# Reading a nanobody interface with an X8 domain protein

The starting design is a nanobody that sits against a largely helical patch of its target, an X8 domain-containing protein from Asteraceae. All structures and binding outcomes here are computed predictions, not assay results.

Target: MESRSLSLCFFSFLIVCSIYVEGKEWCVAQTHVSEERLIQFMNDKCLYIDCRPITWGGSCYEPNTVQNHASYAIDLNFRVNGECDPSFATIAVTDPSFRSCVYP

Starting design: QVQLQESGGGLVQPGGSLRLSCAASGFTSSKYVASWVRQAPGEGREWVSSIIIRADLPWYAKSVKGRFTIARDNVKNTLYLLMDSLKSDDTAVYYCAKLKSGASDDYDSWGQGTQVTVSS

This is the structural model for those sequences.
């Protein structure tokens, strides 16, 4: 009976840990960061990640703002490289995708 | 060393148009961001427009979107700001500037500025 109780507590702990799976996270641009900082991020990273969705005709082009384009590029970089720098970005737990623009 | 020189400023009536030019020299690559920044008397600097040169990818401040166009001539290495529907609030010294490389929002090269005055 005691070994069964220990097994149940151990399984209950493991089951609770397993069931407590965090949902998908995204990394998005903060709203109080200068356009220059966000543009420099894109200038640096778009050599290495596929920024075609934020260019003219891309699925994430509209609205044509620094904030919108940088936020997509930040999330793409997060997905590819695992980086989410709190100096200009923040974690989102709600899918930030909209219309044709799908955040990876 | 990068050198930037603005020209094309002047006095214009509200609703008028101007084209500013920025002659650039001393660049060794196209891997940079060029910007137009303006400063009205007694005010801080206000970002107007930027372009990622290599990608030909431009952006505009909300206050000028739809009225201003940033463009470049790759052959002449010249940056332009085409300004339409000018308002009195657009009166300022306009600077052409290069963003500092890396994780920064500072500029490391500036032109001397060109005055734009929108009368009345």
């Amino acid at each position: 009976m005691e070994s069964r109780s220990l097994s149940l507590c151990f399984f209950s702990f493991l089951i609770v840990c397993s069931i407590y799976v965090e949902g998908k996270e995204w990394c998005v641009a903060q709203t109080h960061v200068s356009e220059e900082r966000l543009i420099q991020f894109m200038n640096d990273k778009c050599l290495y990640i596929d920024c075609r969705p934020i260019t003219w005709g891309g699925s994430c082009y509209e609205p044509n703002t620094v904030q919108n384009h940088a936020s997509y590029a930040i999330d793409l970089n997060f997905r590819v490289n695992g980086e989410c720098d709190p100096s200009f970005a923040t974690i989102a737990v709600t899918d930030p995708s909209f219309r044709s623009c799908v955040y990876p | 060393q990068v050198q930037l020189q603005e020209s094309g400023g002047g006095l214009v009536q509200p609703g008028g148009s101007l084209r500013l030019s920025c002659a650039a020299s001393g660049f060794t690559s196209s891997k940079y961001v060029a910007s137009w920044v303006r400063q009205a008397p007694g005010e801080g600097r206000e970002w107007v427009s930027s372009i990622i040169i290599r990608a030909d990818l431009p952006w505009y401040a909300k206050s000028v979107k739809g009225r201003f166009t940033i463009a470049r001539d790759n052959v002449k290495n010249t940056l332009y700001l085409l300004m339409d529907s000018l308002k009195s609030d657009d009166t300022a010294v306009y600077y052409c500037a290069k963003l500092k490389s890396g994780a920064s929002d500072d500029y490391d090269s500036w032109g001397q500025g060109t005055q734009v005055t929108v009368s009345s």

Numbering is sequential along each chain, with no antibody scheme. The binder's Val33, Trp47, Ile52 and Trp59 gather around target Ile39, while CDR3 reaches target Ser34, Glu36, Arg37 and Gln40. Each design mutates the running best binder, initially this one.

## 1. S30N+W59F

Problem: Ser30 in CDR1 has no steady target contact. Trp59 in CDR2 lies against target Ile39, Met42, Thr65, Val66 and His69, hydrogen-bonding to the histidine. Sort S30N+W59F by prediction: stronger binder, weaker binder, or no change?

Solution: Much weaker binder. No reliable bound arrangement emerges. The tryptophan is the likelier cause, but this pair cannot separate the mutations.

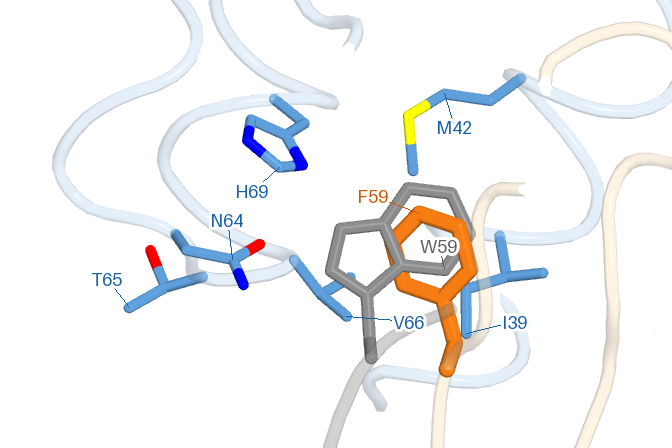
W59F is shown near target Ile39, Met42 and His69, with the old side chain gray, the new orange and target residues blue. Dashes in these pictures mark polar contacts in a single prediction; some don't hold up in repeat predictions, and the text doesn't count them.

## 2. W59F

Problem: Now Trp59 changes alone, from the same contacts. What is the verdict on W59F: tighter, looser, or same predicted binding?

Solution: Much looser. Again the binder cannot be placed reliably. Phenylalanine is aromatic, but the site probably needs tryptophan's larger ring, its hydrogen-bond donor, or both.

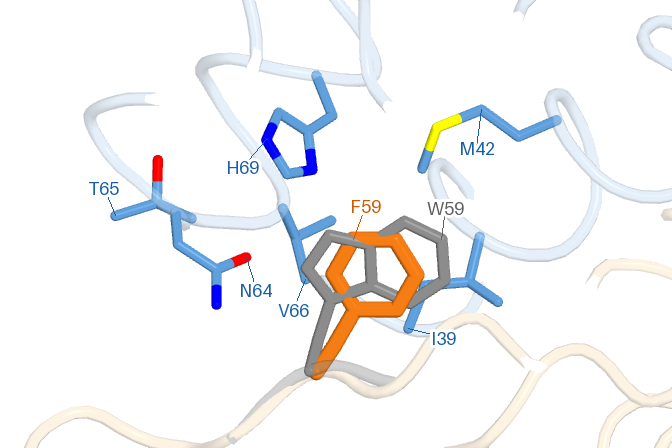
W59F is overlaid on the earlier pose near target Met42, Val66 and His69.

## 3. I52M

Problem: Ile52 in CDR2 touches target Ile39, Met42 and Asn43. Is predicted binding lost with I52M?

Solution: No, much is gained, and this becomes the running best. Met52 keeps target Met42 and Asn43. Binder Leu99 picks up target Ile39, binder Leu57 meets target Ile54, and binder Lys31's backbone hydrogen-bonds to target Asn43. A flexible, unbranched side chain may let its neighbors settle closer.

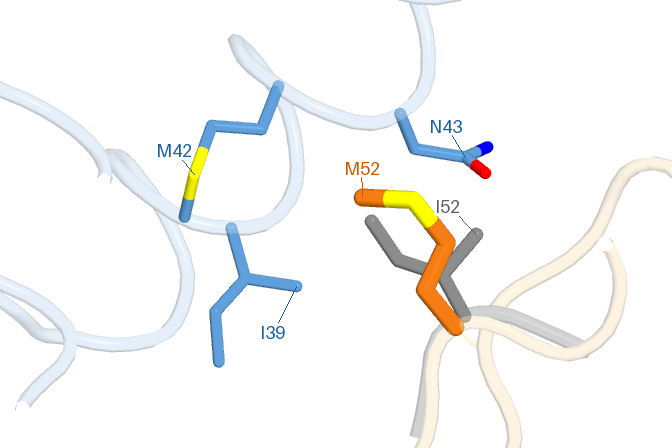
I52M appears beside target Ile39, Met42 and Asn43.

## 4. A103P

Problem: Ala103 in CDR3 makes no lasting target contact. Which prediction fits A103P: stronger binder, weaker binder, or no change?

Solution: Stronger binder, so A103P joins I52M. Pro103 only grazes target Arg37 and Gln40, which explains little. Its ring may stiffen the loop in a useful shape.

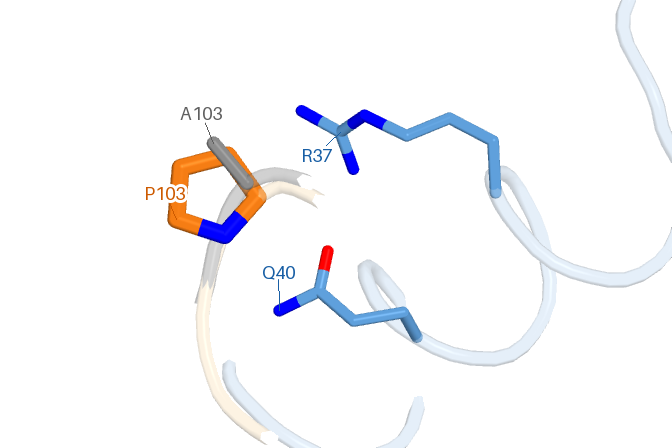
A103P appears with target Arg37 and Gln40.

## 5. W59N

Problem: Trp59 covers target Ile39, Met42, Thr65 and Val66 and hydrogen-bonds to target His69. Is modelled binding tighter, looser, or the same with W59N?

Solution: Much looser, with no dependable placement. Asparagine can donate a hydrogen bond but is probably too small and polar for this patch.

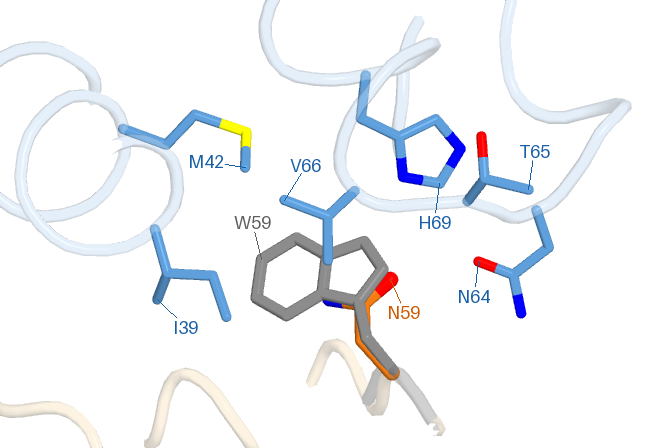
W59N is overlaid on the earlier pose near target Ile39, Val66 and His69.

## 6. L57K

Problem: Leu57 in CDR2 rests against target Ile54. Is predicted binding lost with L57K?

Solution: No, it's roughly preserved, and the running best keeps leucine. Lys57 touches target Ile54 and His69, hydrogen-bonding to the former's backbone and to the histidine. Binder Gly102 loses its backbone bond to target Gln40, so gains and losses may cancel.

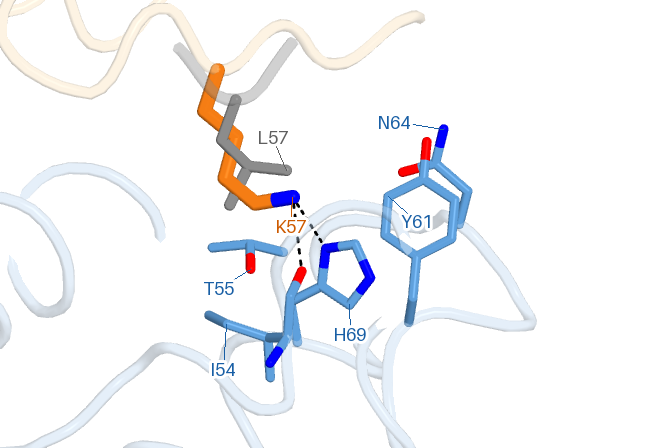
L57K appears near target Ile54, Thr55 and His69.

## 7. S104G+Y107G

Problem: In CDR3, Ser104 brushes target Glu36, Arg37 and Gln40, while Tyr107 presses against and hydrogen-bonds to that glutamate. Sort S104G+Y107G by prediction: stronger binder, weaker binder, or no change?

Solution: Much weaker binder. Neither glycine holds a contact, and the binder shifts. Its Lys31 loses the hydrogen bond to target Asn43, its Met52 leaves that residue, and its Arg54 leaves target Leu47. Losing the tyrosine and loosening the loop could both contribute.

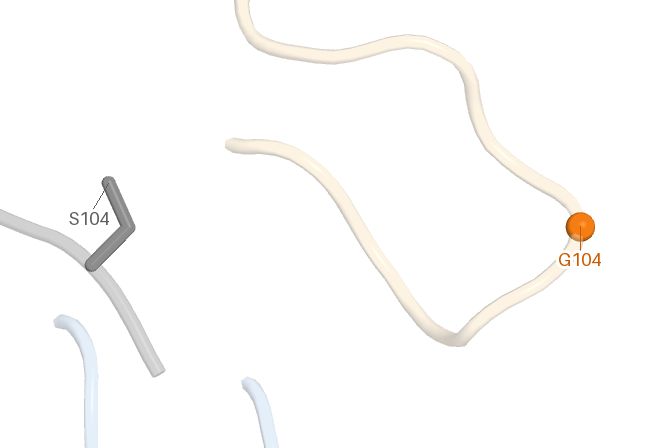
S104G is shown with the old binder overlaid on the new pose.

## 8. L57D

Problem: Leu57 still lies against target Ile54. What is the verdict on L57D: tighter, looser, or same predicted binding?

Solution: Much looser, and no convincing complex forms. Since lysine is tolerated, the trouble is probably aspartate's negative charge or its lack of a long hydrocarbon stretch.

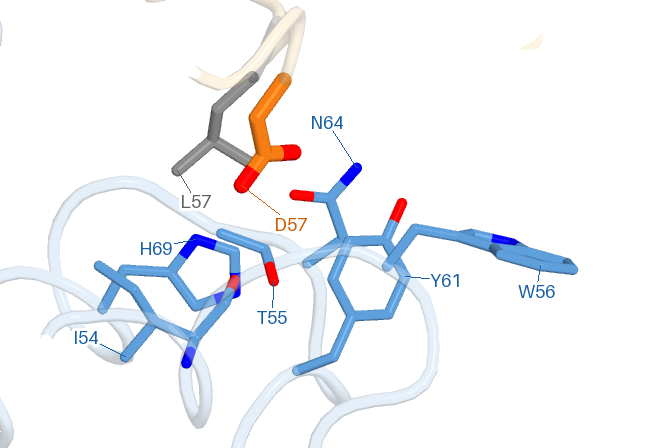
L57D is overlaid on the earlier pose near target Ile54, Tyr61 and His69.

## 9. G102N

Problem: Gly102 in CDR3 hydrogen-bonds through its backbone to target Gln40. Is predicted binding lost with G102N?

Solution: Yes, it declines. Asn102 only skims target Gln40, and the bond disappears. Glycine may permit a backbone shape that asparagine adopts less readily.

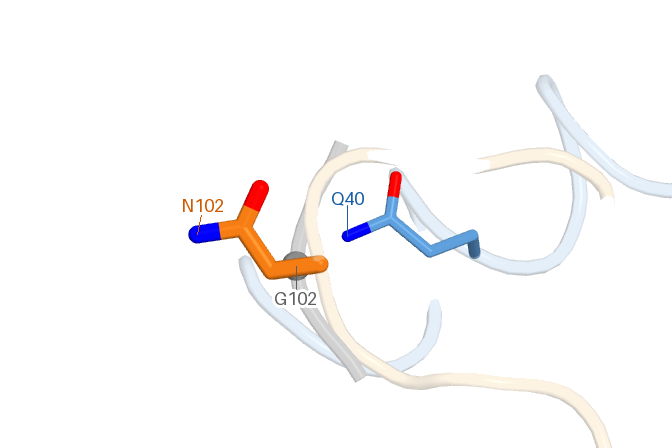
G102N appears beside target Gln40.

## 10. V33K

Problem: Val33 in CDR1 nestles against target Ile39 and Asn43. Which prediction fits V33K: stronger binder, weaker binder, or no change?

Solution: Much weaker binder, with no trustworthy pose. A long, charged side chain probably cannot fit where compact valine meets the helix.

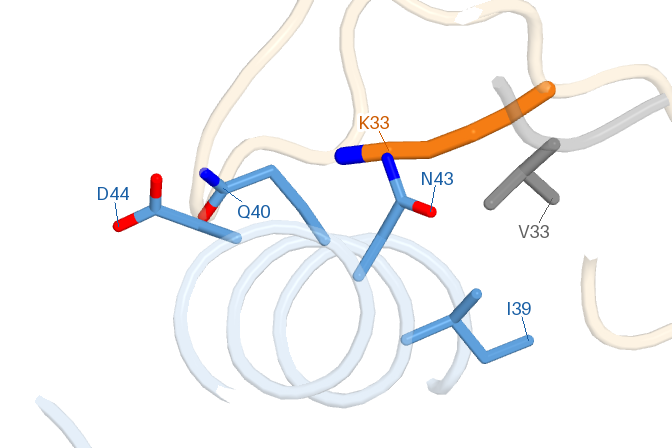
V33K is overlaid on the earlier pose near target Ile39, Gln40 and Asn43.

## 11. Y32L+L99V

Problem: Tyr32 in CDR1 grazes target Asn43, and Leu99 in CDR3 contacts target Glu36, Ile39 and Gln40. Is modelled binding tighter, looser, or the same with Y32L+L99V?

Solution: Looser. Leu32 meets target Asn43, Cys46 and Leu47, while Val99 trades target Glu36 and Ile39 for Asn43. The backbone bond to target Asn43 passes from binder Lys31 to Val33, and binder Arg54 leaves target Leu47. The new contacts apparently fail to replace the old, though neither mutation can be singled out.

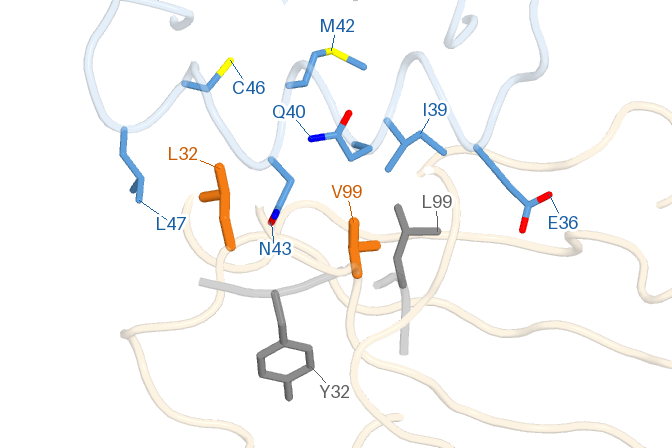
Y32L+L99V appears with target Ile39, Gln40, Asn43 and Leu47.

## 12. S30N+A55I

Problem: Neither Ser30 in CDR1 nor Ala55 in CDR2 touches the target consistently. Is predicted binding lost with S30N+A55I?

Solution: No, it's gained, and both mutations enter the running best. Asn30 makes no steady contact, and binder Ile55 just brushes target Thr55. These contacts neither explain the gain nor show which mutation provides it.

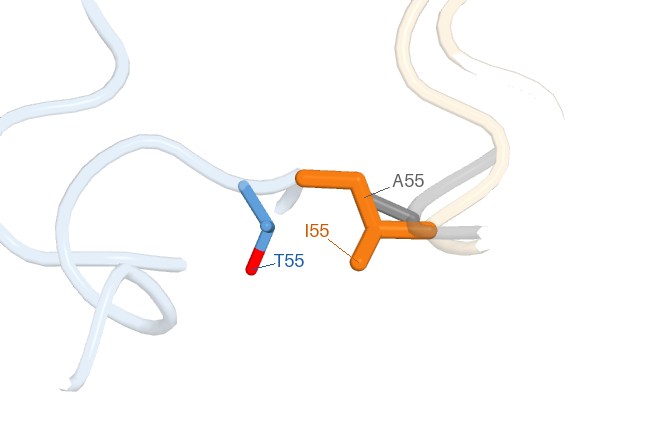
A55I appears beside target Thr55.

## 13. W59V

Problem: Trp59 spans target Ile39, Met42, Thr65, Val66 and His69. Sort W59V by prediction: stronger binder, weaker binder, or no change?

Solution: Much weaker binder. Val59 retains only target Ile39 and Val66, with no hydrogen bond. Neighbors add contacts, including binder Leu57 with target His69, but a small hydrophobic residue seems insufficient.

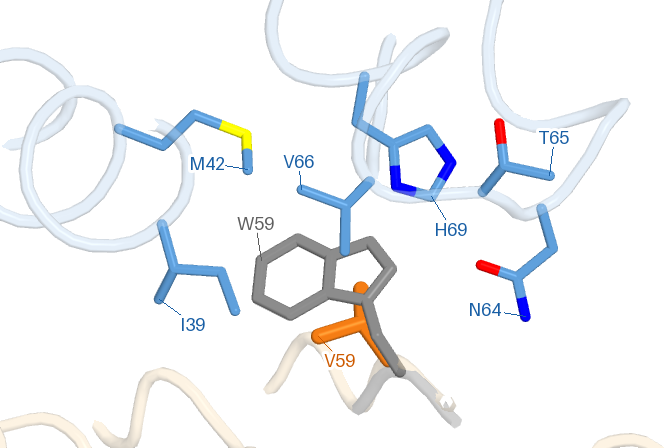
W59V appears near target Ile39, Val66 and His69.

## 14. P58T+W59T

Problem: Pro58 in CDR2 lightly touches target Asn64, beside Trp59's broad patch and bond to target His69. What is the verdict on P58T+W59T: tighter, looser, or same predicted binding?

Solution: Much looser. Thr58 keeps the light touch, but Thr59 reaches only target Val66. Losing tryptophan probably dominates, given its other replacements, though P58T is not tested alone.

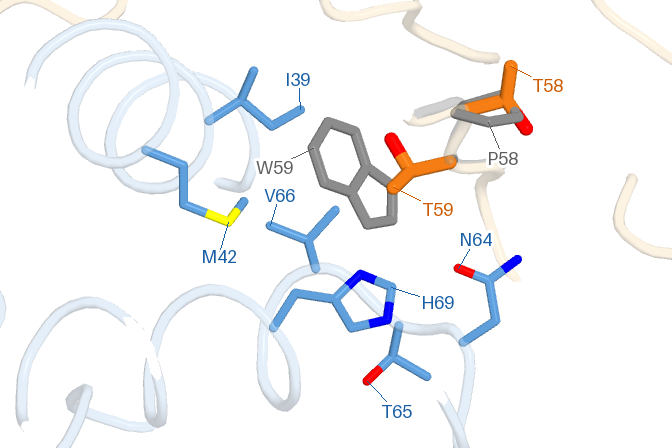
P58T+W59T appears near target Asn64, Val66 and His69.

## 15. L99K

Problem: Leu99 sits against target Glu36, Ile39 and Gln40. Is predicted binding lost with L99K?

Solution: Yes, it declines sharply, leaving no reliable placement. Despite the nearby glutamate, burying a charge beside target Ile39 probably costs too much.

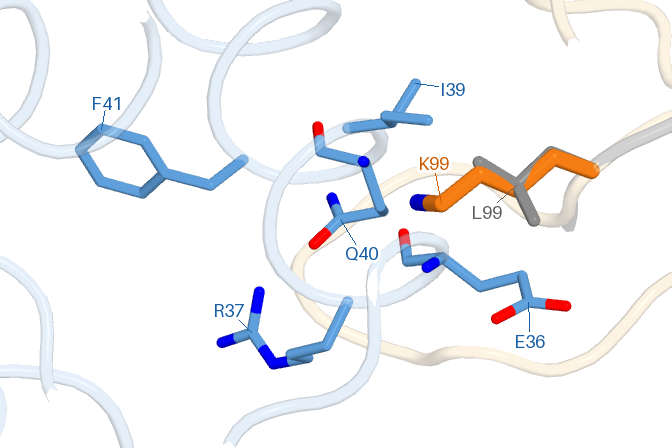
L99K is overlaid on the earlier pose near target Glu36, Ile39 and Gln40.

## 16. K31W

Problem: Lys31 in CDR1 lies along target Leu47, and its backbone hydrogen-bonds to target Asn43. Which prediction fits K31W: stronger binder, weaker binder, or no change?

Solution: Weaker binder. Trp31 holds neither contact, and binder Arg54 loses its hydrogen bond to the backbone of target Cys46. The bulky ring may displace this edge of the interface.

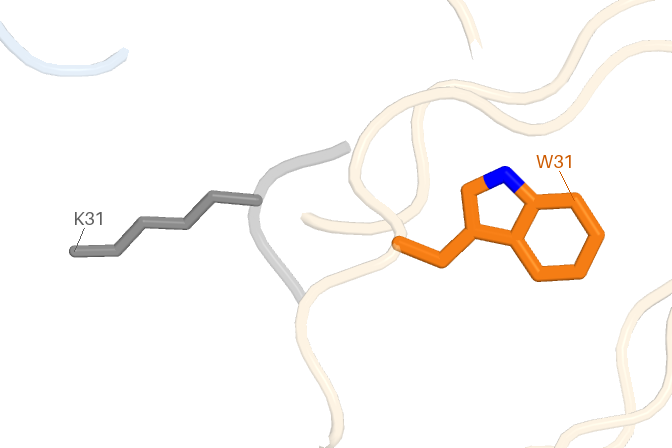
K31W is shown with the old binder overlaid on the new pose.

## What this target wants

The best design is design 12, carrying S30N+I52M+A55I+A103P, and is predicted to bind far better than the start.

Final design: QVQLQESGGGLVQPGGSLRLSCAASGFTSNKYVASWVRQAPGEGREWVSSIMIRIDLPWYAKSVKGRFTIARDNVKNTLYLLMDSLKSDDTAVYYCAKLKSGPSDDYDSWGQGTQVTVSS

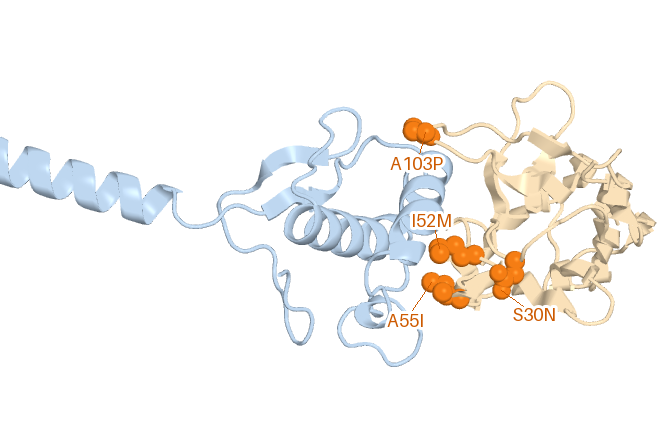
The final complex shows the target in pale blue, the binder in pale orange and side chains that differ from the start as orange spheres.

The predictions favor a hydrophobic center over target Ile39, Met42 and Val66. On the binder, that means tryptophan at 59, compact valine at 33, flexible methionine at 52 and leucine at 99. Framework Trp47 also packs here but is never varied.

Around this center, they favor hydrogen bonds from the binder's Lys31 and Gly102 backbones to target Asn43 and Gln40, and from binder Tyr107 to target Glu36. Binder Arg54, Lys65 and Asp105 add untested polar contacts. Proline suits binder position 103, leucine or lysine suits 57, and Asn30 with Ile55 helps as a pair.

For predicted binding, avoid shrinking the binder's Trp59, placing lysine at 33 or 99, aspartate at 57, tryptophan at 31 or asparagine at 102, and stripping both 104 and 107 to glycine.